Researcher: The target is a competence protein F homolog from Geomicrobium, its phosphoribosyltransferase domain: MCLDCVRWEKSTYWSNKLSRNVSLLSYNNWAQDFVARFKFRRDVVLAKAFEQELKRMYARNFNQHLIVPIPLSEKRMIERGFNQSEVIARCIRTNITDVLIRVIHEEKTSKKLRWQRVAGRSRPFEVTDRKSVMLKNVVLVDDIYTTGATVRKAATVLLEAGATSVSSMTLFRS

The starting design is an antibody Fv: VH: QVQLVQSGPEVKKPGTSMKISCKASGFTFSNYISQWVRQARGQRLEWIGWIFLSSGYTNYAQKFQERVTITRDMSTSTAYMELSSLRSEDTAVYYCAASHRNSGGFDYWGQGTLVTVSS VL: DIQMTQSPSSLSASVGDRVTITCRASQSIDVVLNWYQQKPGRAPKLLIYAAAILKSGVPSRFSGSGSGTDFTLTISSLQPEDFATYYCQQNYKGTWTFGQGTKLEIK

The predicted pose of the binder on its target:
């Protein structure tokens, strides 16, 4: 299987929160085998290898959108040392809008907050600069799209901050 | 414009403590990690520790664990590093730096604070 | 802690030369390797993070590569402003260390 066999994912439409998602690669057995053969870190190496395809996908689908990477939690950032979504975003454009943080709720939180997590209503993100996203079209960048839950939660807080629309762009889709 | 402005040079006696302030402007304070690094004359850069400015969560290099405290004041956008039980080998230029919590590098650096420890 | 060893410790070169500096980690650090430039009396300046990603505003003559234990910084055509000391730094899993530096001098 060649590298150009996986180019586009069909758009996924989200009527209330996420306008659409576009992914560069399907995370199938071929993609997994390719990554294993090179024995490099997967997302950074692949992002650089597909830099031109990522730029074209952005220009075709999300031209002039603010690029907002999905943040890591503090714990994950300590463990990893860099944010893969930020690296992918930087491969698209040197100027990105890094305005999301992943909020750590204290483990001593009330039963109400635990209930919200069980009910699927957790709000793991905050927008740290509302003015920068007000009335703007935003594309979220993440490494992989699965159910869309992460990007929908991020889109919710961006729309509440005054963004006109929120879409997503990922390296992989499973 | 992003700035990190550190407090001025200090001359200290062995066994005392020193505390350096680092006032930030030009960025949303809670988006950043305050990093602390020192460099003795002719030596390599040495990482001391960091604090996540949003949560106050800290981590220190093992060498400094028993002597260092890093804190922040959200209302003044200022981070502090205090080193106790000073020794002559603690003589160095101390830097604060800021890294965006979503990236891996030290994007912005203060001007440095010379701390001289001598009897 | 993870030890970072740079090579060479010093290097003389002329404007226009291609320069390569290496950094070896004592154990695998994946791609969690940053490069800094420091001029005398000044704070370091970030050039490259995640082994290969240029910081915004850094000239394209700078490039980084490597993963695991072996990393390189390359300056494709040396300019007068590039004479400085260069440091690698790892921040893998919350333990952060710098290399000893490579001083790049004018020939």
């Amino acid at each position: 299987m060649c590298l150009d066999c996986v180019r586009w994912e069909k758009s996924t439409y989200w009527s209330n929160k996420l306008s659409r998602n576009v992914s560069l690669l399907s995370y199938n057995n071929w993609a997994q085998d390719f990554v294993a053969r090179f024995k490099f870190r997967r997302d950074v190496v692949l992002a650089k290898a597909f830099e031109q395809e990522l730029k074209r996908m952005y220009a075709r689908n999300f031209n002039q959108h603010l690029i907002v990477p999905i943040p890591l939690s503090e714990k994950r950032m300590i463990e990893r040392g860099f944010n893969q979504s930020e690296v992918i975003a930087r491969c698209i454009r040197t100027n990105i809008t890094d305005v999301l943080i992943r909020v750590i709720h204290e483990e001593k939180t009330s039963k109400k907050l635990r209930w919200q997590r069980v009910a699927g209503r957790s709000r793991p993100f905050e927008v740290t600069d509302r003015k920068s996203v007000m009335l703007k079209n935003v594309v979220l960048v993440d490494d992989i799209y699965t159910t869309g839950a992460t990007v929908r939660k991020a889109a919710t807080v961006l729309l509440e901050a005054g963004a006109t629309s929120v879409s997503s762009m990922t390296l992989f889709r499973s | 414009q992003v700035q990190l402005v550190q407090s001025g040079p200090e001359v200290k006696k062995p066994g005392t403590s020193m505390k350096i302030s680092c006032k930030a402007s030009g960025f949303t304070f809670s988006n950043y990690i305050s990093q602390w690094v020192r460099q003795a004359r002719g030596q390599r850069l040495e990482w001391i520790g960091w604090i996540f400015l949003s949560s106050g969560y800290t981590n220190y290099a093992q060498k400094f664990q028993e002597r260092v405290t890093i804190t922040r004041d959200m209302s003044t956008s200022t981070a502090y590093m205090e080193l106790s039980s000073l020794r002559s080998e603690d003589t160095a230029v101390y830097y604060c730096a800021a890294s965006h919590r979503n990236s891996g590098g030290f994007d912005y650096w203060g001007q440095g604070t010379l701390v001289t420890v001598s009897s | 802690d993870i030890q970072m060893t740079q090579s060479p410790s010093s290097l003389s070169a002329s404007v226009g030369d291609r320069v390569t500096i290496t950094c070896r980690a004592s154990q695998s650090i994946d791609v969690v390797l940053n490069w800094y430039q420091q001029k005398p009396g000044r704070a370091p300046k970030l050039l490259i993070y995640a082994a290969a990603i240029l910081k915004s505003g850094v000239p394209s003559r700078f490039s980084g590569s490597g993963s695991g234990t072996d990393f390189t910084l390359t300056i494709s055509s040396l300019q007068p402003e590039d004479f400085a000391t260069y440091y690698c730094q790892q921040n893998y899993k919350g333990t952060w260390t710098f290399g000893q530096g490579t001083k790049l001098e004018i020939k």

How does it sit?

Modeller: With each chain numbered sequentially, heavy W50, F52 and Y57 gather around target I78, while heavy S54, S55 and R101 make polar contacts with target E74 on the same helix. Heavy H100 and N102 reach target D98. The light chain covers the target loop at G81 and F82 and the helix bearing E86, V87 and R90. All structures and binding outcomes here are computed, not measured. Each design is compared with the reference, the best so far.

Researcher: Claim: light D30Y/K93L binds better than the start. Agree or disagree?

Modeller: Disagree; predicted binding is worse. Light Y30 keeps target R41 and adds R42, while the backbone hydrogen bond at light 93 shifts from target E79 to I78. Light V32 loses target F82, and light I53 loses target K48. Those losses may matter, but neither mutation can be blamed alone.

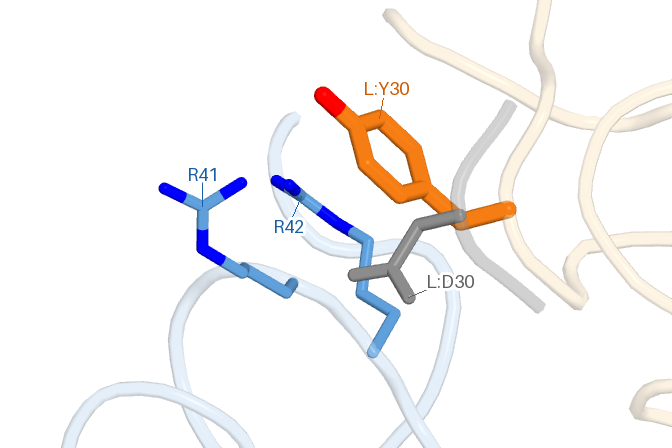
Light D30Y beside target R41 and R42, with the old side chain gray, the new one orange and target residues blue. Here and below, any dashes link polar atoms that lie close in one sampled model; only those that persist from model to model count as bonds in the text.

Researcher: I'm tempted to drop light K93H. Would I miss a better binder?

Modeller: No, it should bind about the same. This CDR-L3 position still hydrogen-bonds to the backbone of target E79, which may be why little changes.

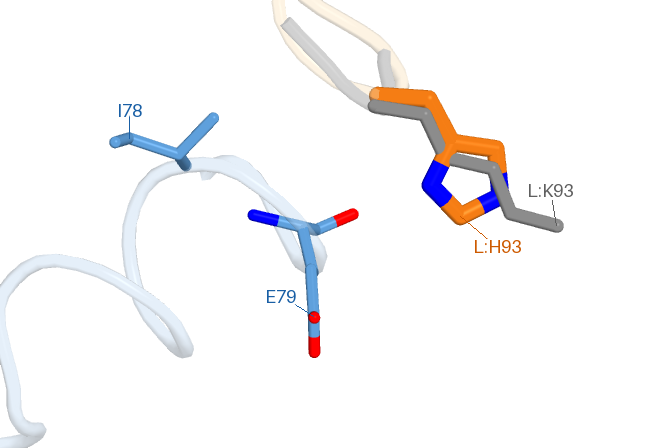
Light K93H with target I78 and E79.

Researcher: I'm worried heavy R101S might wreck binding. Should I be?

Modeller: No, predicted binding holds level. In CDR-H3, serine gives up the salt bridge to target E74 and the bond to the R102 backbone, only grazing target M77 and I101. New hydrogen bonds from heavy N102 to target L72 and N83 may compensate.

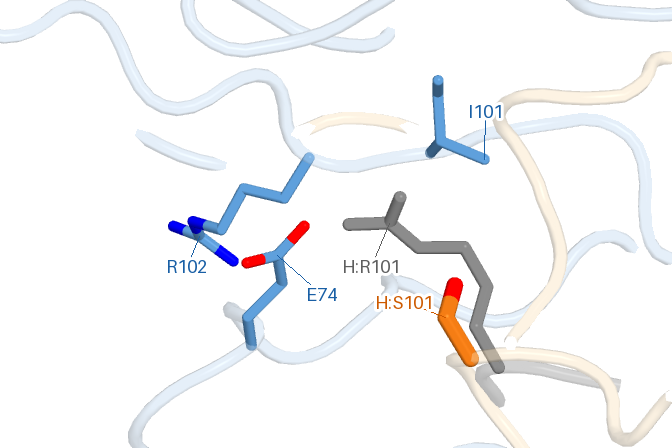
Heavy R101S with target E74, I101 and R102.

Researcher: Claim: light I53M beats the reference. Agree?

Modeller: Agree, it is predicted to bind better and becomes the reference. This CDR-L2 residue keeps target V87 and trades K48 for R90, while heavy S103 settles against target E86. Flexible, unbranched methionine plausibly fits along that helix better than isoleucine.

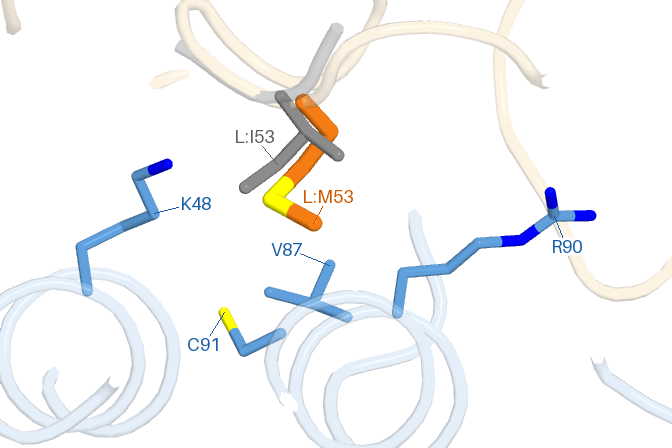
Light I53M with target K48, V87, R90 and C91.

Researcher: Would dropping heavy F52H mean missing a better binder?

Modeller: No, drop it; predicted binding falls sharply. Histidine in CDR-H2 touches target E74 and I78 just as phenylalanine does, so the contacts don't explain the fall. A more polar ring may be a poor partner for the hydrophobic isoleucine.

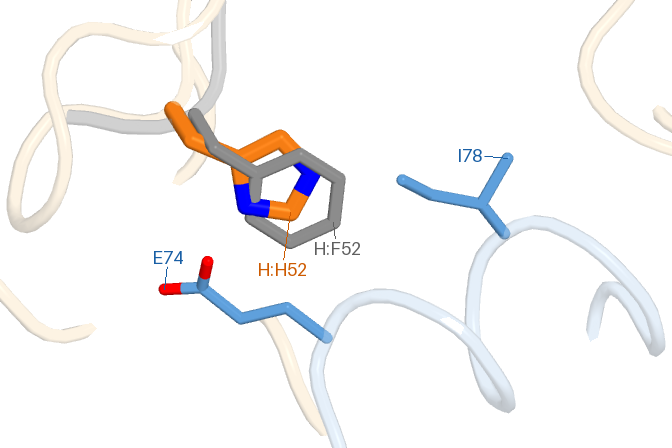
Heavy F52H with target E74 and I78.

Researcher: Should I worry about heavy F52M/light Y49K?

Modeller: Yes, binding is predicted to worsen. Heavy M52 retains target E74 and I78. Light K49, in the framework, replaces tyrosine's packing and hydrogen bond at target E86 with a salt bridge, but brings positive charge near target R90. Heavy S55 also loses its bond to target E74. Either mutation could be responsible.

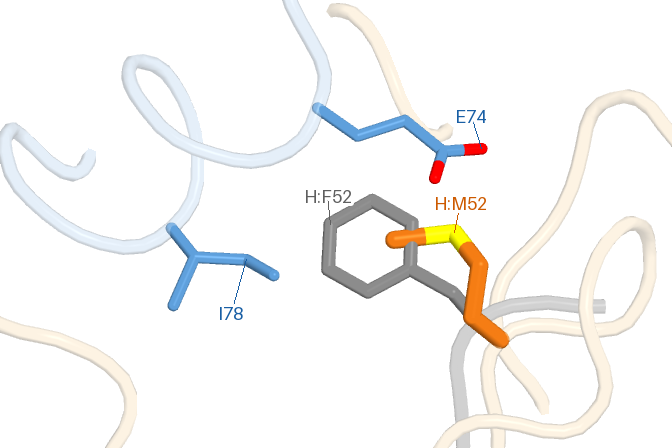
Heavy F52M with target E74 and I78.

Researcher: Claim: heavy H100A improves on the reference. Agree or disagree?

Modeller: Disagree; they are computed to be about equal. Alanine lets go of target D98, while heavy N102 leaves target P71 and bonds with N83. CDR-H3 seems able to offset the missing ring.

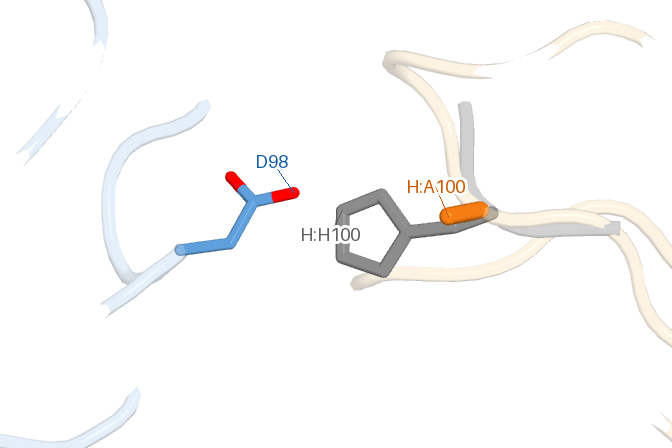
Heavy H100A with target D98.

Researcher: I'd like to cut light S28Y/V32N from the panel. Would I lose an improvement?

Modeller: No, expected binding is similar. In CDR-L1, light Y28 just brushes target R42, where serine has no lasting contact. Light N32 stays against target F82 and exchanges packing on G81 for a hydrogen bond to the R80 backbone, apparently an even trade.

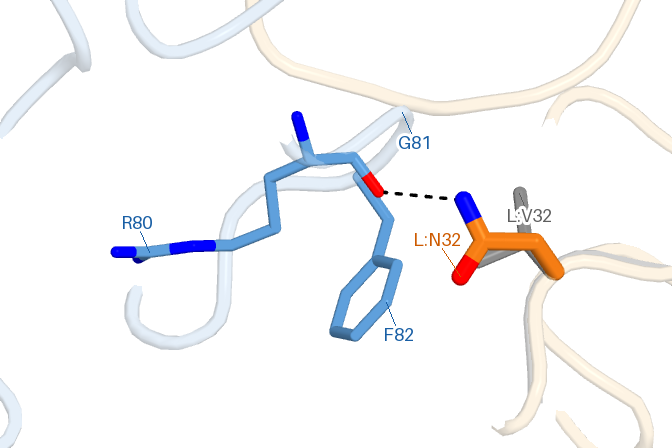
Light V32N with target R80, G81 and F82.

Researcher: Could light D30E spoil binding?

Modeller: It is predicted to leave binding alone. In the reference, aspartate lies against target R41 and forms a salt bridge with it. The longer glutamate loses both and only skims target F40, suggesting that the bridge contributes little overall.

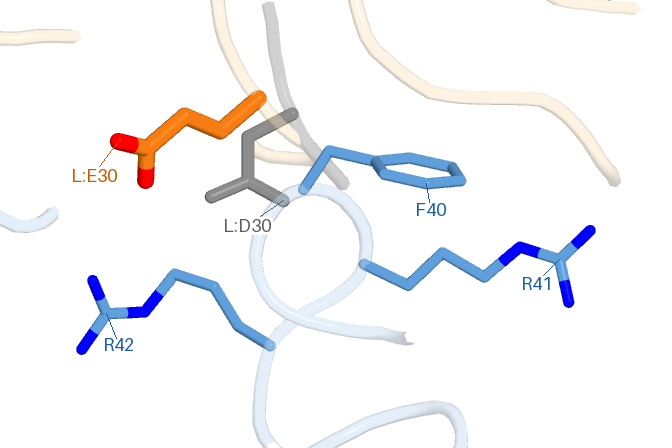
Light D30E with target F40, R41 and R42.

Researcher: Claim: light D30G/W96Y binds better than the reference. Agree?

Modeller: Agree, predicted binding improves, and both mutations join light I53M in the reference. Glycine gives up target R41, and light 96 in CDR-L3 has no stable target contact with either ring. Elsewhere, heavy S103 gains a hydrogen bond to target E86 and light M53 reaches target V44, though light V32 loses target F82. The benefit may be indirect, through how the loops settle, and can't be assigned to one mutation.

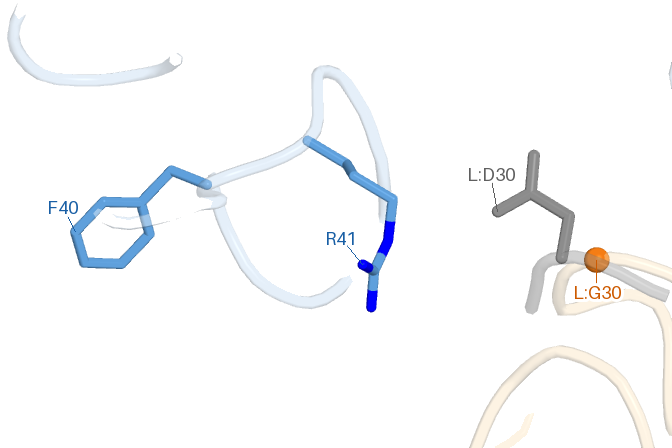
Light D30G with target F40 and R41.

Researcher: If I skip heavy N31L/light Y92H, do I miss a better binder?

Modeller: No, the prediction is about level. Leucine in CDR-H1 still rests on target T128 but lacks asparagine's hydrogen bond, which looks dispensable here. Light 92 stays off the target before and after.

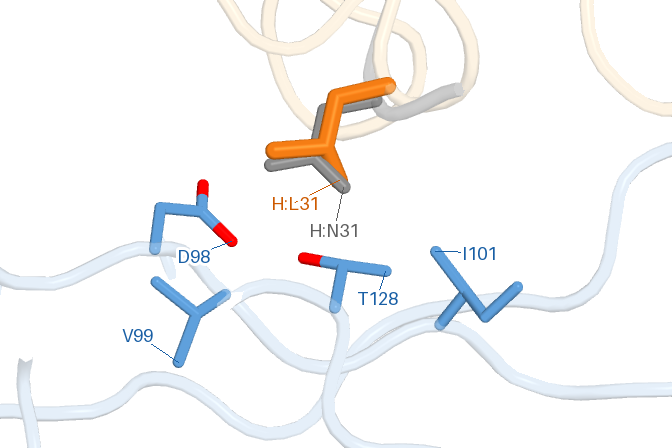
Heavy N31L with target D98, V99, I101 and T128.

Researcher: Is light Y92H alone a danger to binding?

Modeller: No, modelled binding hardly moves. Neither ring holds the target, and the loss of neighbouring light N91's bond to the target G81 backbone appears tolerated.

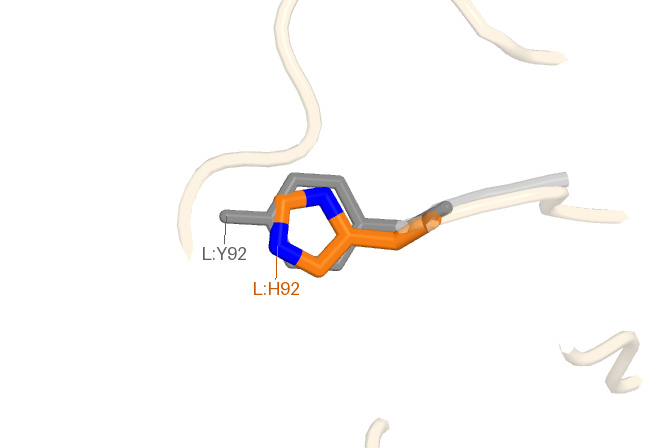
Light Y92H, with no target residue near enough to draw.

Researcher: Claim: heavy S30R/F106Y outdoes the reference. Agree or disagree?

Modeller: Disagree; it is predicted to be about equal. Where serine only grazes target T128, heavy R30 lies against it and forms a salt bridge with target E126. Heavy 106 remains out of contact, and heavy S103 loses its bond to target E86. The gains and the loss may cancel.

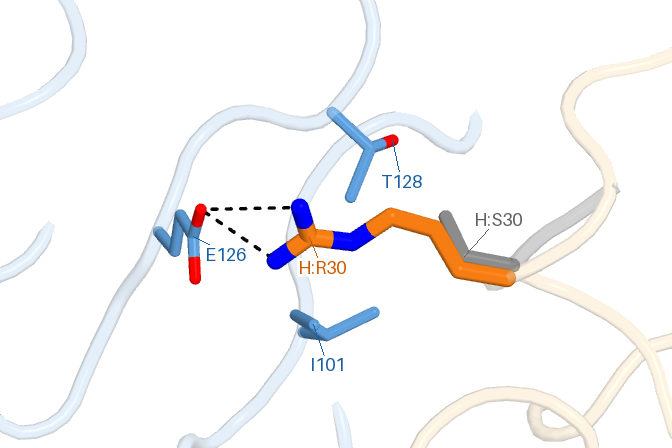
Heavy S30R with target I101, E126 and T128.

Researcher: I'm tempted to leave out light Y49I. Would that cost me a better binder?

Modeller: No, leave it out; predicted binding declines. Tyrosine presses against target E86 and hydrogen-bonds to it, whereas isoleucine, shorter and without a hydroxyl, scarcely reaches target E86 or R90. Heavy N102 also loses target P71, and light M53 loses target V44. As the lysine design is also worse, tyrosine seems well suited here.

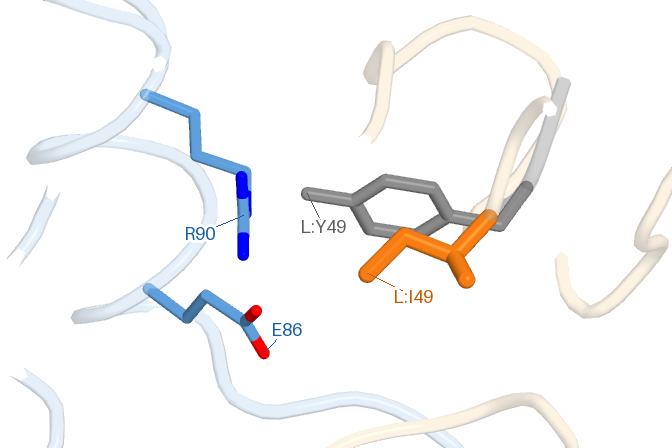
Light Y49I with target E86 and R90.

Researcher: I'm worried about heavy D107G. Should I be?

Modeller: No, binding is expected to stay much the same. Neither residue at this CDR-H3 position makes lasting contact with the target, so there is no direct interaction to lose.

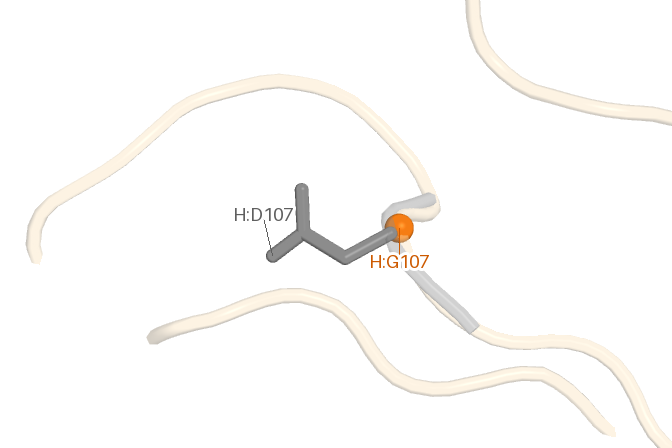
Heavy D107G, with no target residue near enough to draw.

Researcher: Claim: heavy S55A makes a better binder. Agree?

Modeller: Disagree; it is predicted to bind worse. Removing this CDR-H2 hydroxyl removes a hydrogen bond to target E74, and heavy S103 loses its bond to target E86 too. A methyl group cannot donate to a carboxylate, which probably contributes to the decline.

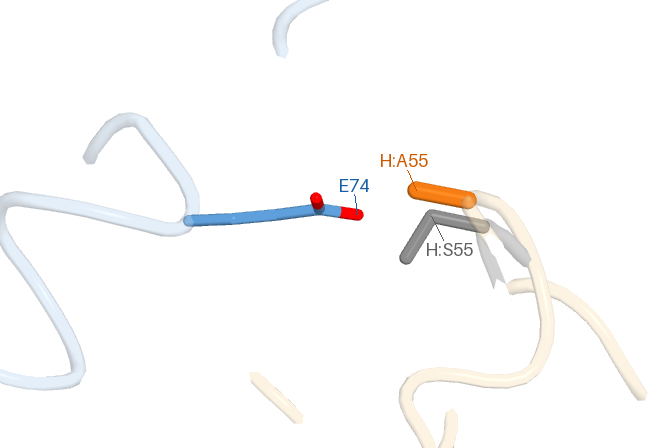
Heavy S55A with target E74.

Researcher: Would dropping heavy S30R/light V31A mean missing an improvement?

Modeller: No, computed binding is about the same. Heavy R30 again pairs with target E126. Light A31 leaves target F82 for D43 and V44, with a backbone bond to target R42. Light Y92 also meets target R42, and light K93 forms a salt bridge with target E79. The contacts don't explain why these additions bring no gain.

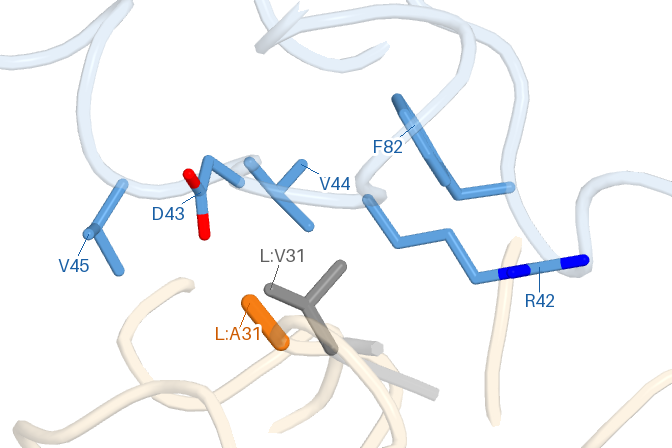
Light V31A with target R42, D43, V44, V45 and F82.

Researcher: Which design comes out best overall?

Modeller: The one carrying light D30G/I53M/W96Y. It is predicted to bind far better than the start, with moderate confidence in its modelled interface: VH: QVQLVQSGPEVKKPGTSMKISCKASGFTFSNYISQWVRQARGQRLEWIGWIFLSSGYTNYAQKFQERVTITRDMSTSTAYMELSSLRSEDTAVYYCAASHRNSGGFDYWGQGTLVTVSS VL: DIQMTQSPSSLSASVGDRVTITCRASQSIGVVLNWYQQKPGRAPKLLIYAAAMLKSGVPSRFSGSGSGTDFTLTISSLQPEDFATYYCQQNYKGTYTFGQGTKLEIK

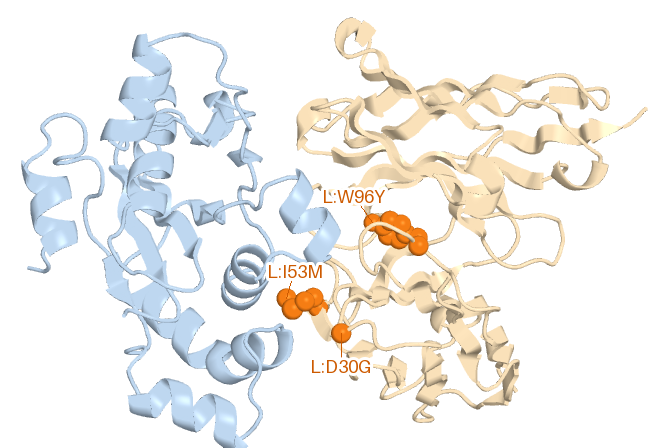
The whole final complex, with the target pale blue, the binder pale orange and side chains that differ from the start as orange spheres.

Researcher: What does this target want from a binder?

Modeller: The predictions favor a good fit to two target helices. At target E74 and I78, they favor phenylalanine at heavy 52, among the aromatic heavy W50 and Y57, and a small hydrogen-bond donor at heavy 55. At target E86, V87 and R90, they favor tyrosine at light 49 and a flexible hydrophobic methionine at light 53. Light G30 and Y96 are favored as a pair, though neither holds the target directly.

They argue against histidine at heavy 52, alanine at heavy 55 and isoleucine at light 49, and against the combinations light D30Y/K93L and heavy F52M/light Y49K. Heavy 100 and 101 each tolerate a small side chain. Salt bridges alone are a poor guide: designs that add one to target E126, or lose the one to target E74, are predicted to bind about the same.